Tuning a helical minibinder against a Prevotellaceae protein

A phenylalanine sits among the charged side chains on one helical face of the target, a nucleotidyltransferase substrate-binding family protein from Prevotellaceae. A 71-residue minibinder was modelled against this face and then varied. All structures and outcomes here were predicted by computer, and none was measured.

Target sequence: MINIPRWEQRLDSYHKALARLAEIVGASKKRTLNEFERDGLVQRFEFTHELSWKLMKAYAEYQGFDGIGGSRDATRKAFEMSLISDGQSWMDMIKSRSDAAHNYEGSVIDVLVDTIINKYYPLFADFCRKLDALRTDADD

Starting binder: SIEEIIRLLKELRRLLRMLYRVGAGGKTPEDDAFNEAVAAATEEENERLADELEDEIIQIYLRVDELFAEL

Folding the sequences together gives this model.
């Protein structure tokens, strides 16, 4: 079967999730999103973030680190390993997900949608490119 | 149809919650058989379940995109 490292498998899944988020972010730059699309954008953010920190964890474990218990640990380790920059914004994503889970008001969602489009999505894309570069080096 | 989109978005929310529960090892506030099964499963079994949930979520997102484009 396939003997690729677990982190590379997670990177493939991350690509798929990021592509779905990219599609709706792109649509948002062409027209006003309706309520269902805005809810879907937030859901795609949550899914992409979930896969991102699991990818961080898998890569750190591949490099021999352990003790990574959750998203905050994975994010901190990824920052220490230079897989991401702007560690504060990545930590803010964790809070944004918690806020989205507890908040059902449109005004909070509107702010989150803007933050995802303008701040979090570029960070997800940067992380994707970083890991792609690491995979290419490993294949060599 | 809009009814199909609404149904799929509800299904996505359910699947996203399930994926989170699997990742948490069944240690979430829900006190049900699903959490008990996750807690009893091996790490490999839970990884496989998470992979299946992730794939299903992606397929639903693709379908939702198609339905919106048809509107």
């Amino acid at each position: 079967m396939i003997n690729i490292p677990r982190w590379e498998q997670r990177l493939d899944s991350y690509h798929k999730a990021l592509a779905r988020l990219a599609e709706i972010v792109g649509a948002s730059k062409k027209r006003t999103l309706n309520e269902f699309e805005r809810d879907g954008l937030v859901q795609r953010f949550e899914f992409t973030h979930e896969l991102s920190w699991k990818l961080m964890k898998a890569y750190a474990e591949y490099q021999g680190f352990d003790g990574i218990g959750g998203s905050r640990d994975a994010t901190r380790k990824a920052f220490e390993m230079s897989l991401i920059s702007d560690g504060q914004s990545w930590m803010d994503m964790i809070k944004s997900r918690s806020d989205a889970a507890h908040n059902y008001e449109g005004s909070v969602i509107d702010v989150l949608v803007d933050t995802i489009i303008n701040k979090y999505y570029p960070l997800f894309a940067d992380f994707c490119r970083k890991l792609d570069a690491l995979r290419t080096d490993a294949d060599d | 149809s809009i009814e199909e989109i609404i149904r799929l978005l509800k299904e996505l929310r359910r699947l996203l919650r399930m994926l989170y529960r699997v990742g948490a090892g069944g240690k979430t506030p829900e006190d049900d058989a699903f959490n008990e099964a996750v807690a009893a499963a091996t790490e490999e079994e839970n990884e496989r379940l998470a992979d299946e949930l992730e794939d299903e979520i992606i397929q639903i997102y693709l379908r939702v995109d198609e339905l919106f484009a048809e509107l």

That phenylalanine, target Phe47, met the binder's first and third helices. Target Phe36 anchored another nonpolar patch, while target Arg6, Arg10, Arg20 and Arg44 paired with acidic binder residues. Each candidate was compared with the parent sequence, meaning the best design up to that point.

The first candidate carried Glu54Tyr, in the binder's third helix, where the glutamate formed a salt bridge with target Arg10 and lay against Phe47 and Leu51. It underperformed in silico. No reliable bound arrangement emerged, perhaps because a bulky neutral ring had replaced a charge.

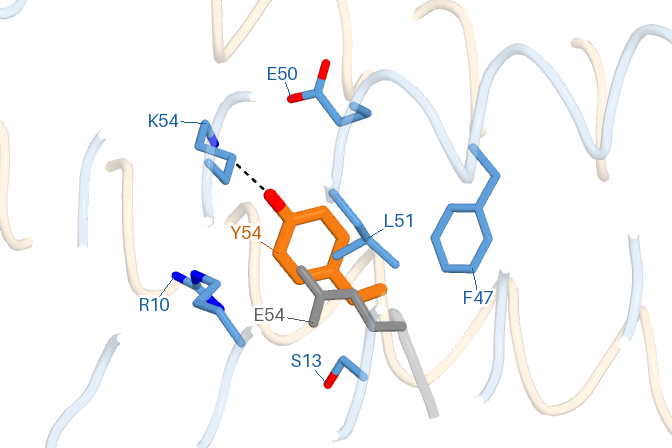
Glu54Tyr, with the old side chain in gray, the new one in orange, and target residues including Arg10, Phe47 and Leu51 in blue. Here and below, any dashes link polar atoms that lie close in one sampled model; some don't hold up in repeat predictions, and the text doesn't count them.

Glu54Leu replaced the same glutamate with a nonpolar side chain of similar size. This candidate underperformed by a wide margin and could not be placed on the target with confidence. Leucine might have suited target Phe47 and Leu51, but it offered nothing to the nearby arginine.

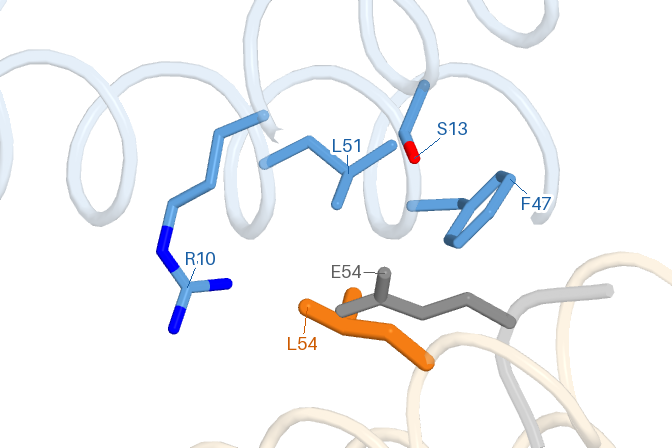
Glu54Leu beside target Arg10, Ser13, Phe47 and Leu51.

Glu54Trp put a large double ring in place of that salt-bridging glutamate. It underperformed heavily in silico, and its position on the target was uncertain. Both added bulk and lost charge may have contributed.

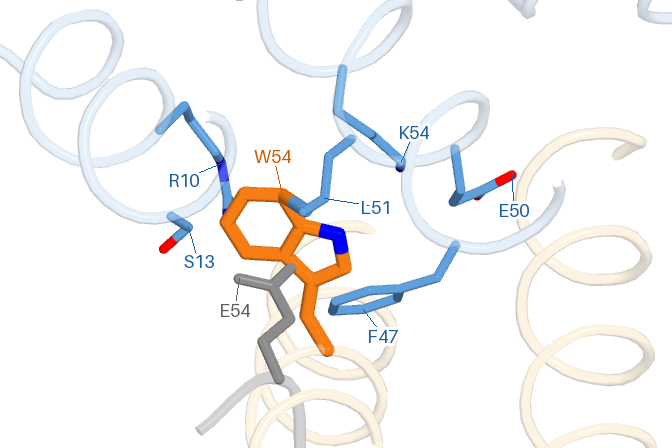
Glu54Trp with target Arg10, Phe47, Glu50, Leu51 and Lys54.

Tyr20Ile changed a tyrosine in the binder's first helix that had no consistent contact with the target. The candidate far outperformed the parent sequence in silico and took its place. Ile20 only grazed target Glu50 and Arg97, while binder Leu16 gained contact with target Glu46 and binder Arg13 lost its salt bridge to target Asp39. These contacts hardly explain so large a gain, though removing the ring may have let the helix settle better.

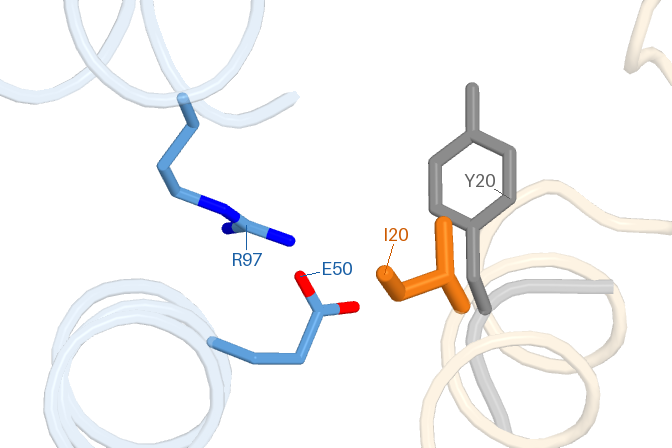
Tyr20Ile near target Glu50 and Arg97.

Glu47Tyr altered a third-helix glutamate that now only brushed target Arg6. It underperformed severely, leaving no dependable model of the complex. The negative charge may have mattered near target Arg6 and Arg10 even without close contact.

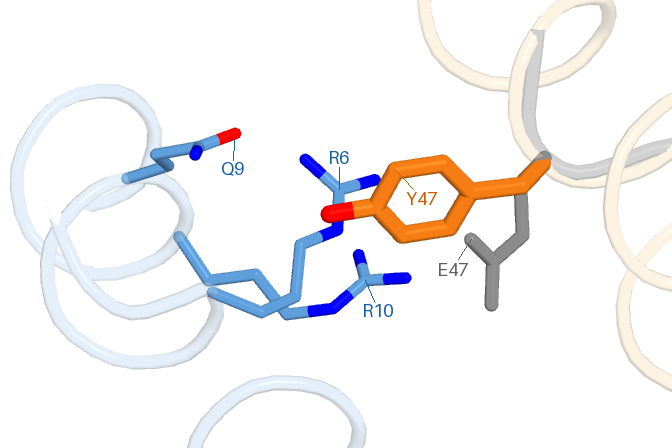
Glu47Tyr, overlaid on the parent's pose, with target Arg6, Gln9 and Arg10.

Leu16Phe enlarged a first-helix residue that rested against target Glu46 and Phe47. This substitution outperformed in silico and was carried forward. Phe16 kept both contacts and also reached target Glu50, against which binder Ile20 now settled, and binder Arg13 regained its bridge to target Asp39. The broader ring probably covered more of this surface, including the nonpolar stems of the glutamates.

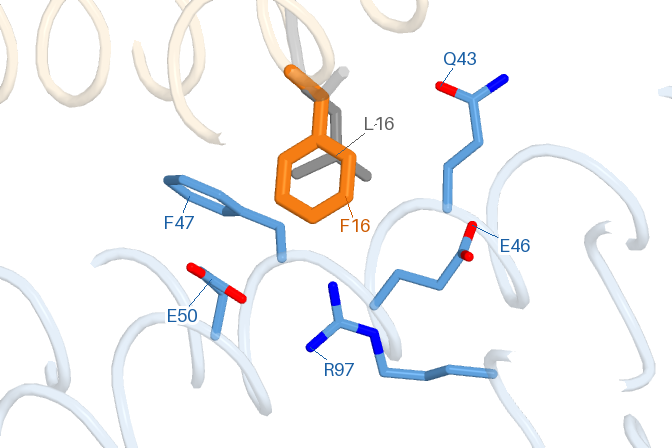
Leu16Phe among target Gln43, Glu46, Phe47 and Glu50.

Glu54Val shortened the binder glutamate, which in this parent touched target Phe47 and Leu51 without bridging to Arg10. The candidate underperformed. Valine touched the same two residues, so the contacts do not explain the decline, although a longer-range attraction to the arginine may have been lost.

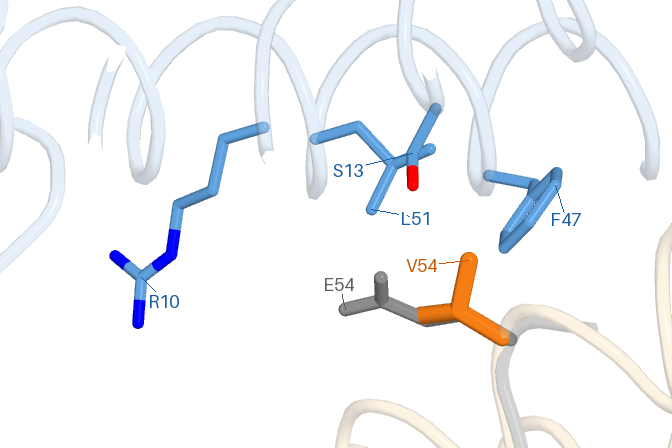
Glu54Val beside target Arg10, Ser13, Phe47 and Leu51.

Arg13Leu removed the first-helix arginine that paired with target Asp39 and leaned on Gln43. It underperformed the parent sequence badly, and no trustworthy placement was found. A purely nonpolar side chain was probably a poor neighbor for these two polar residues.

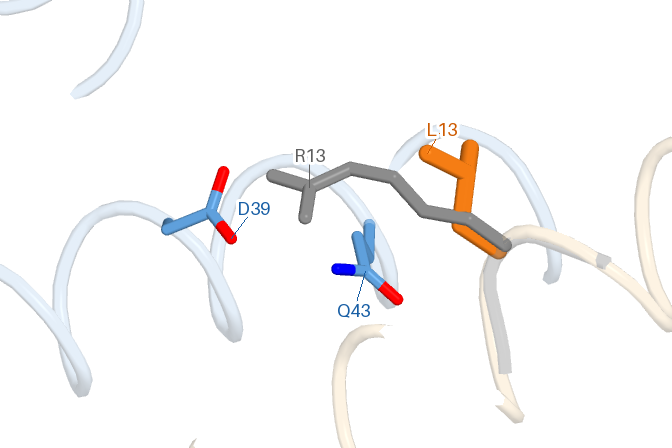
Arg13Leu, overlaid on the parent's pose, with target Asp39 and Gln43.

Glu54Tyr was then applied to the parent carrying Ile20 and Phe16, replacing the glutamate beside target Phe47 and Leu51. In silico it underperformed by a large margin. Tyrosine retained both contacts, and binder Asp51 even gained a salt bridge to target Arg10. The contacts alone do not account for the result, which suggests that the glutamate's charge or flexibility mattered.

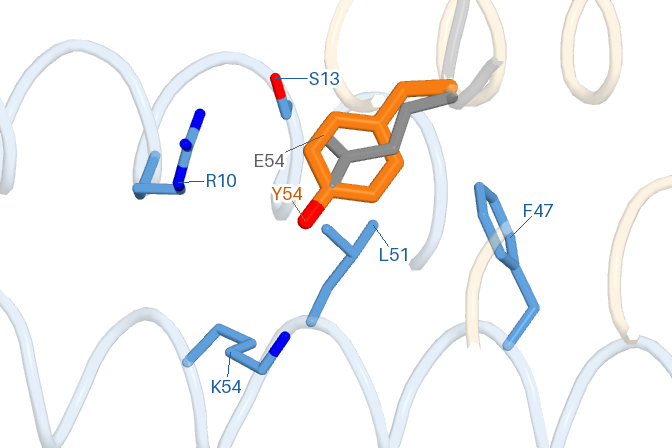
Glu54Tyr with target Arg10, Phe47, Leu51 and Lys54.

Leu12Ile shifted the branch point of a first-helix side chain that just skimmed target Gln43. The candidate performed about level with the parent sequence and was not kept. Isoleucine made the same faint contact, while binder Tyr61 lost its contact with target Phe47 and its hydrogen bond to the Gln43 backbone. Position 12 seemed peripheral enough to accept a similar residue.

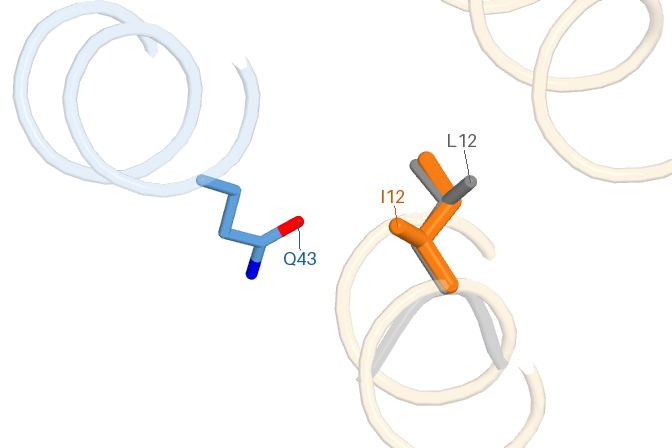
Leu12Ile next to target Gln43.

Ile57Ala trimmed a third-helix residue that pressed on target Phe47. The candidate underperformed sharply, with no convincing bound model. Alanine's lone methyl group probably left a gap beside the ring, and may also have loosened the binder's own core.

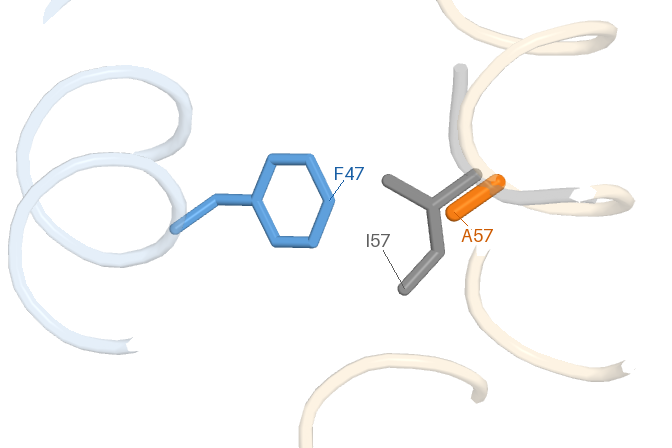
Ile57Ala, overlaid on the parent's pose, with target Phe47.

Tyr61Met replaced a third-helix tyrosine that lay against target Arg20, Arg44 and Phe47 and hydrogen-bonded to the backbone of Gln43 and Arg44. It outperformed in silico, giving a new parent sequence. Methionine lay against the same three residues, and its own backbone hydrogen-bonded to target Arg44. Binder Ile5 also joined the cluster around target Phe36. A flexible chain may have fitted this space better than a rigid ring, outweighing the loss of tyrosine's hydrogen bonds.

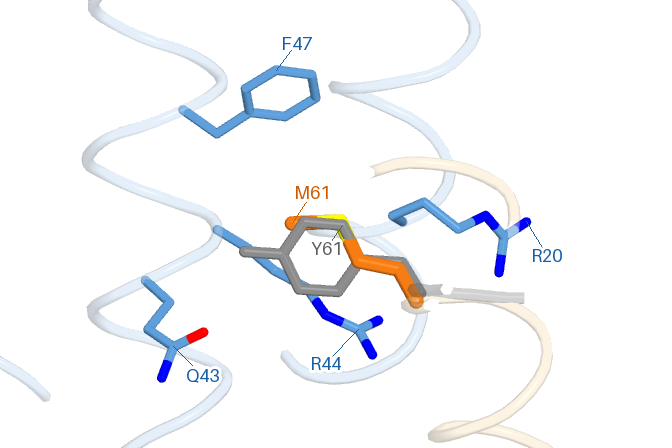
Tyr61Met among target Arg20, Gln43, Arg44 and Phe47.

Leu9Gln put a polar residue in the first helix, where leucine touched target Phe36 and hydrogen-bonded through its backbone to Gln43. The prediction was essentially unchanged, so leucine stayed. Glutamine instead formed hydrogen bonds to target Asp39 and the backbone of Phe36, apparently an even trade for the old contacts.

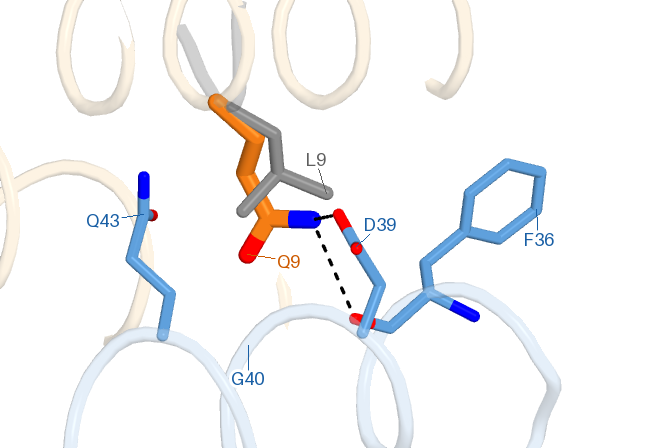
Leu9Gln with target Phe36, Asp39, Gly40 and Gln43.

Phe16Ile exchanged the binder ring covering target Glu46, Phe47 and Glu50 for a smaller, branched side chain. It roughly matched the parent sequence and was not adopted. Ile16 touched target Gln43 and Phe47, binder Leu19 reached target Glu50, and binder Glu47 bridged to target Arg10. Those additions may have made up for the missing ring.

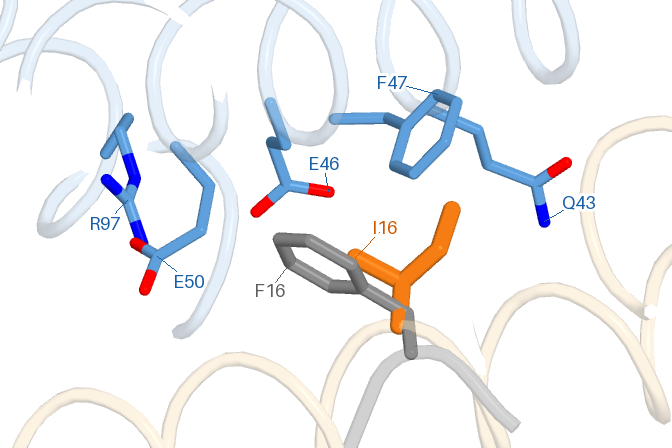
Phe16Ile among target Gln43, Glu46, Phe47 and Glu50.

Ile57Lys placed a positive charge where the binder's isoleucine met target Phe47. This candidate greatly underperformed in silico, and its bound position was left unresolved. Burying a lysine is costly, and nearby target Arg20 may also have repelled it.

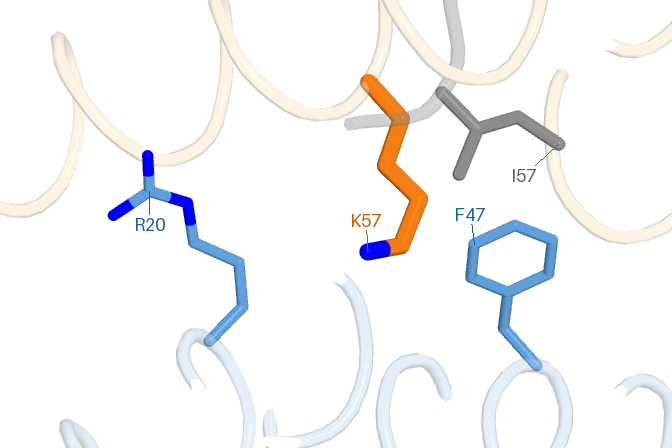
Ile57Lys near target Arg20 and Phe47.

Arg13His shortened the binder residue that bridged to target Asp39 and rested on Gln43. The result was about even, and arginine was retained. Histidine lost the bridge and made only glancing contact with Gln43. Given the result with leucine, polarity here seemed more important than the salt bridge itself.

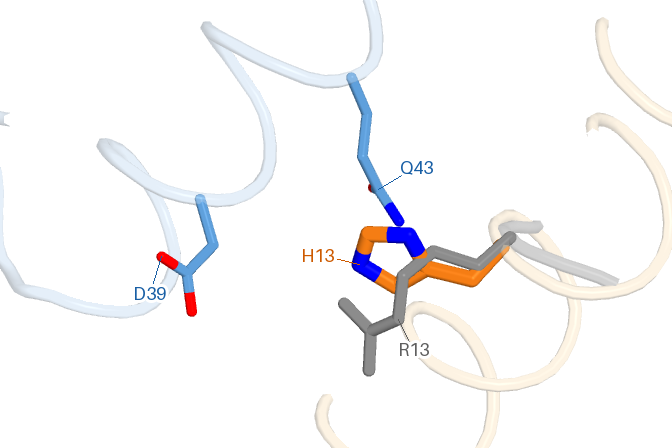
Arg13His with target Asp39 and Gln43.

The best design overall carried Leu16Phe/Tyr20Ile/Tyr61Met. It far outperformed the starting binder in silico, and its interface was predicted with confidence.

Final binder: SIEEIIRLLKELRRLFRMLIRVGAGGKTPEDDAFNEAVAAATEEENERLADELEDEIIQIMLRVDELFAEL

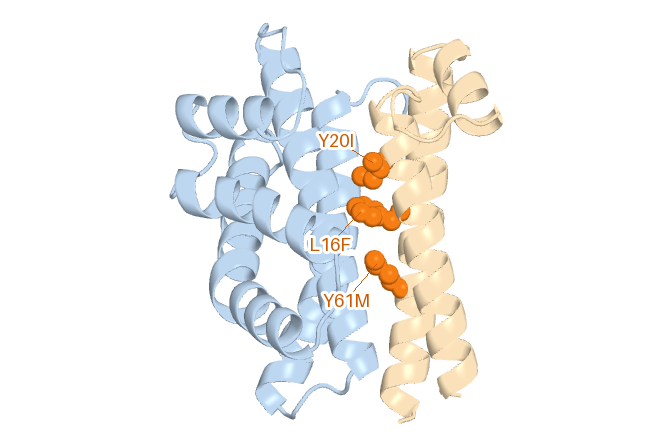
The whole final complex, with the target in pale blue, the binder in pale orange, and side chains that differ from the start as orange spheres.

For this target, the predictions favored nonpolar cover over both phenylalanines. Around target Phe47, that meant binder Leu19, Ile57 and Ile58, methionine over tyrosine at position 61, and phenylalanine or isoleucine at 16, with isoleucine much preferred to tyrosine nearby at 20. Target Phe36 was covered by binder Ile2, Ile5, Ile6, Leu9 and Phe68. Of those, only Leu9 was varied, and glutamine served about as well.

Around these patches, the predictions favored acidic residues facing the target's arginines. Binder Glu47 and Asp51 paired with target Arg6, and binder Asp65 with target Arg20 and Arg44, although neither aspartate was varied. Binder Glu54 outperformed every replacement tried, and position 13 did best with polar arginine or histidine. The binder changes to avoid, by these predictions, were aromatic or aliphatic residues at 54, tyrosine at 47, leucine at 13, and a tiny or positively charged side chain at 57.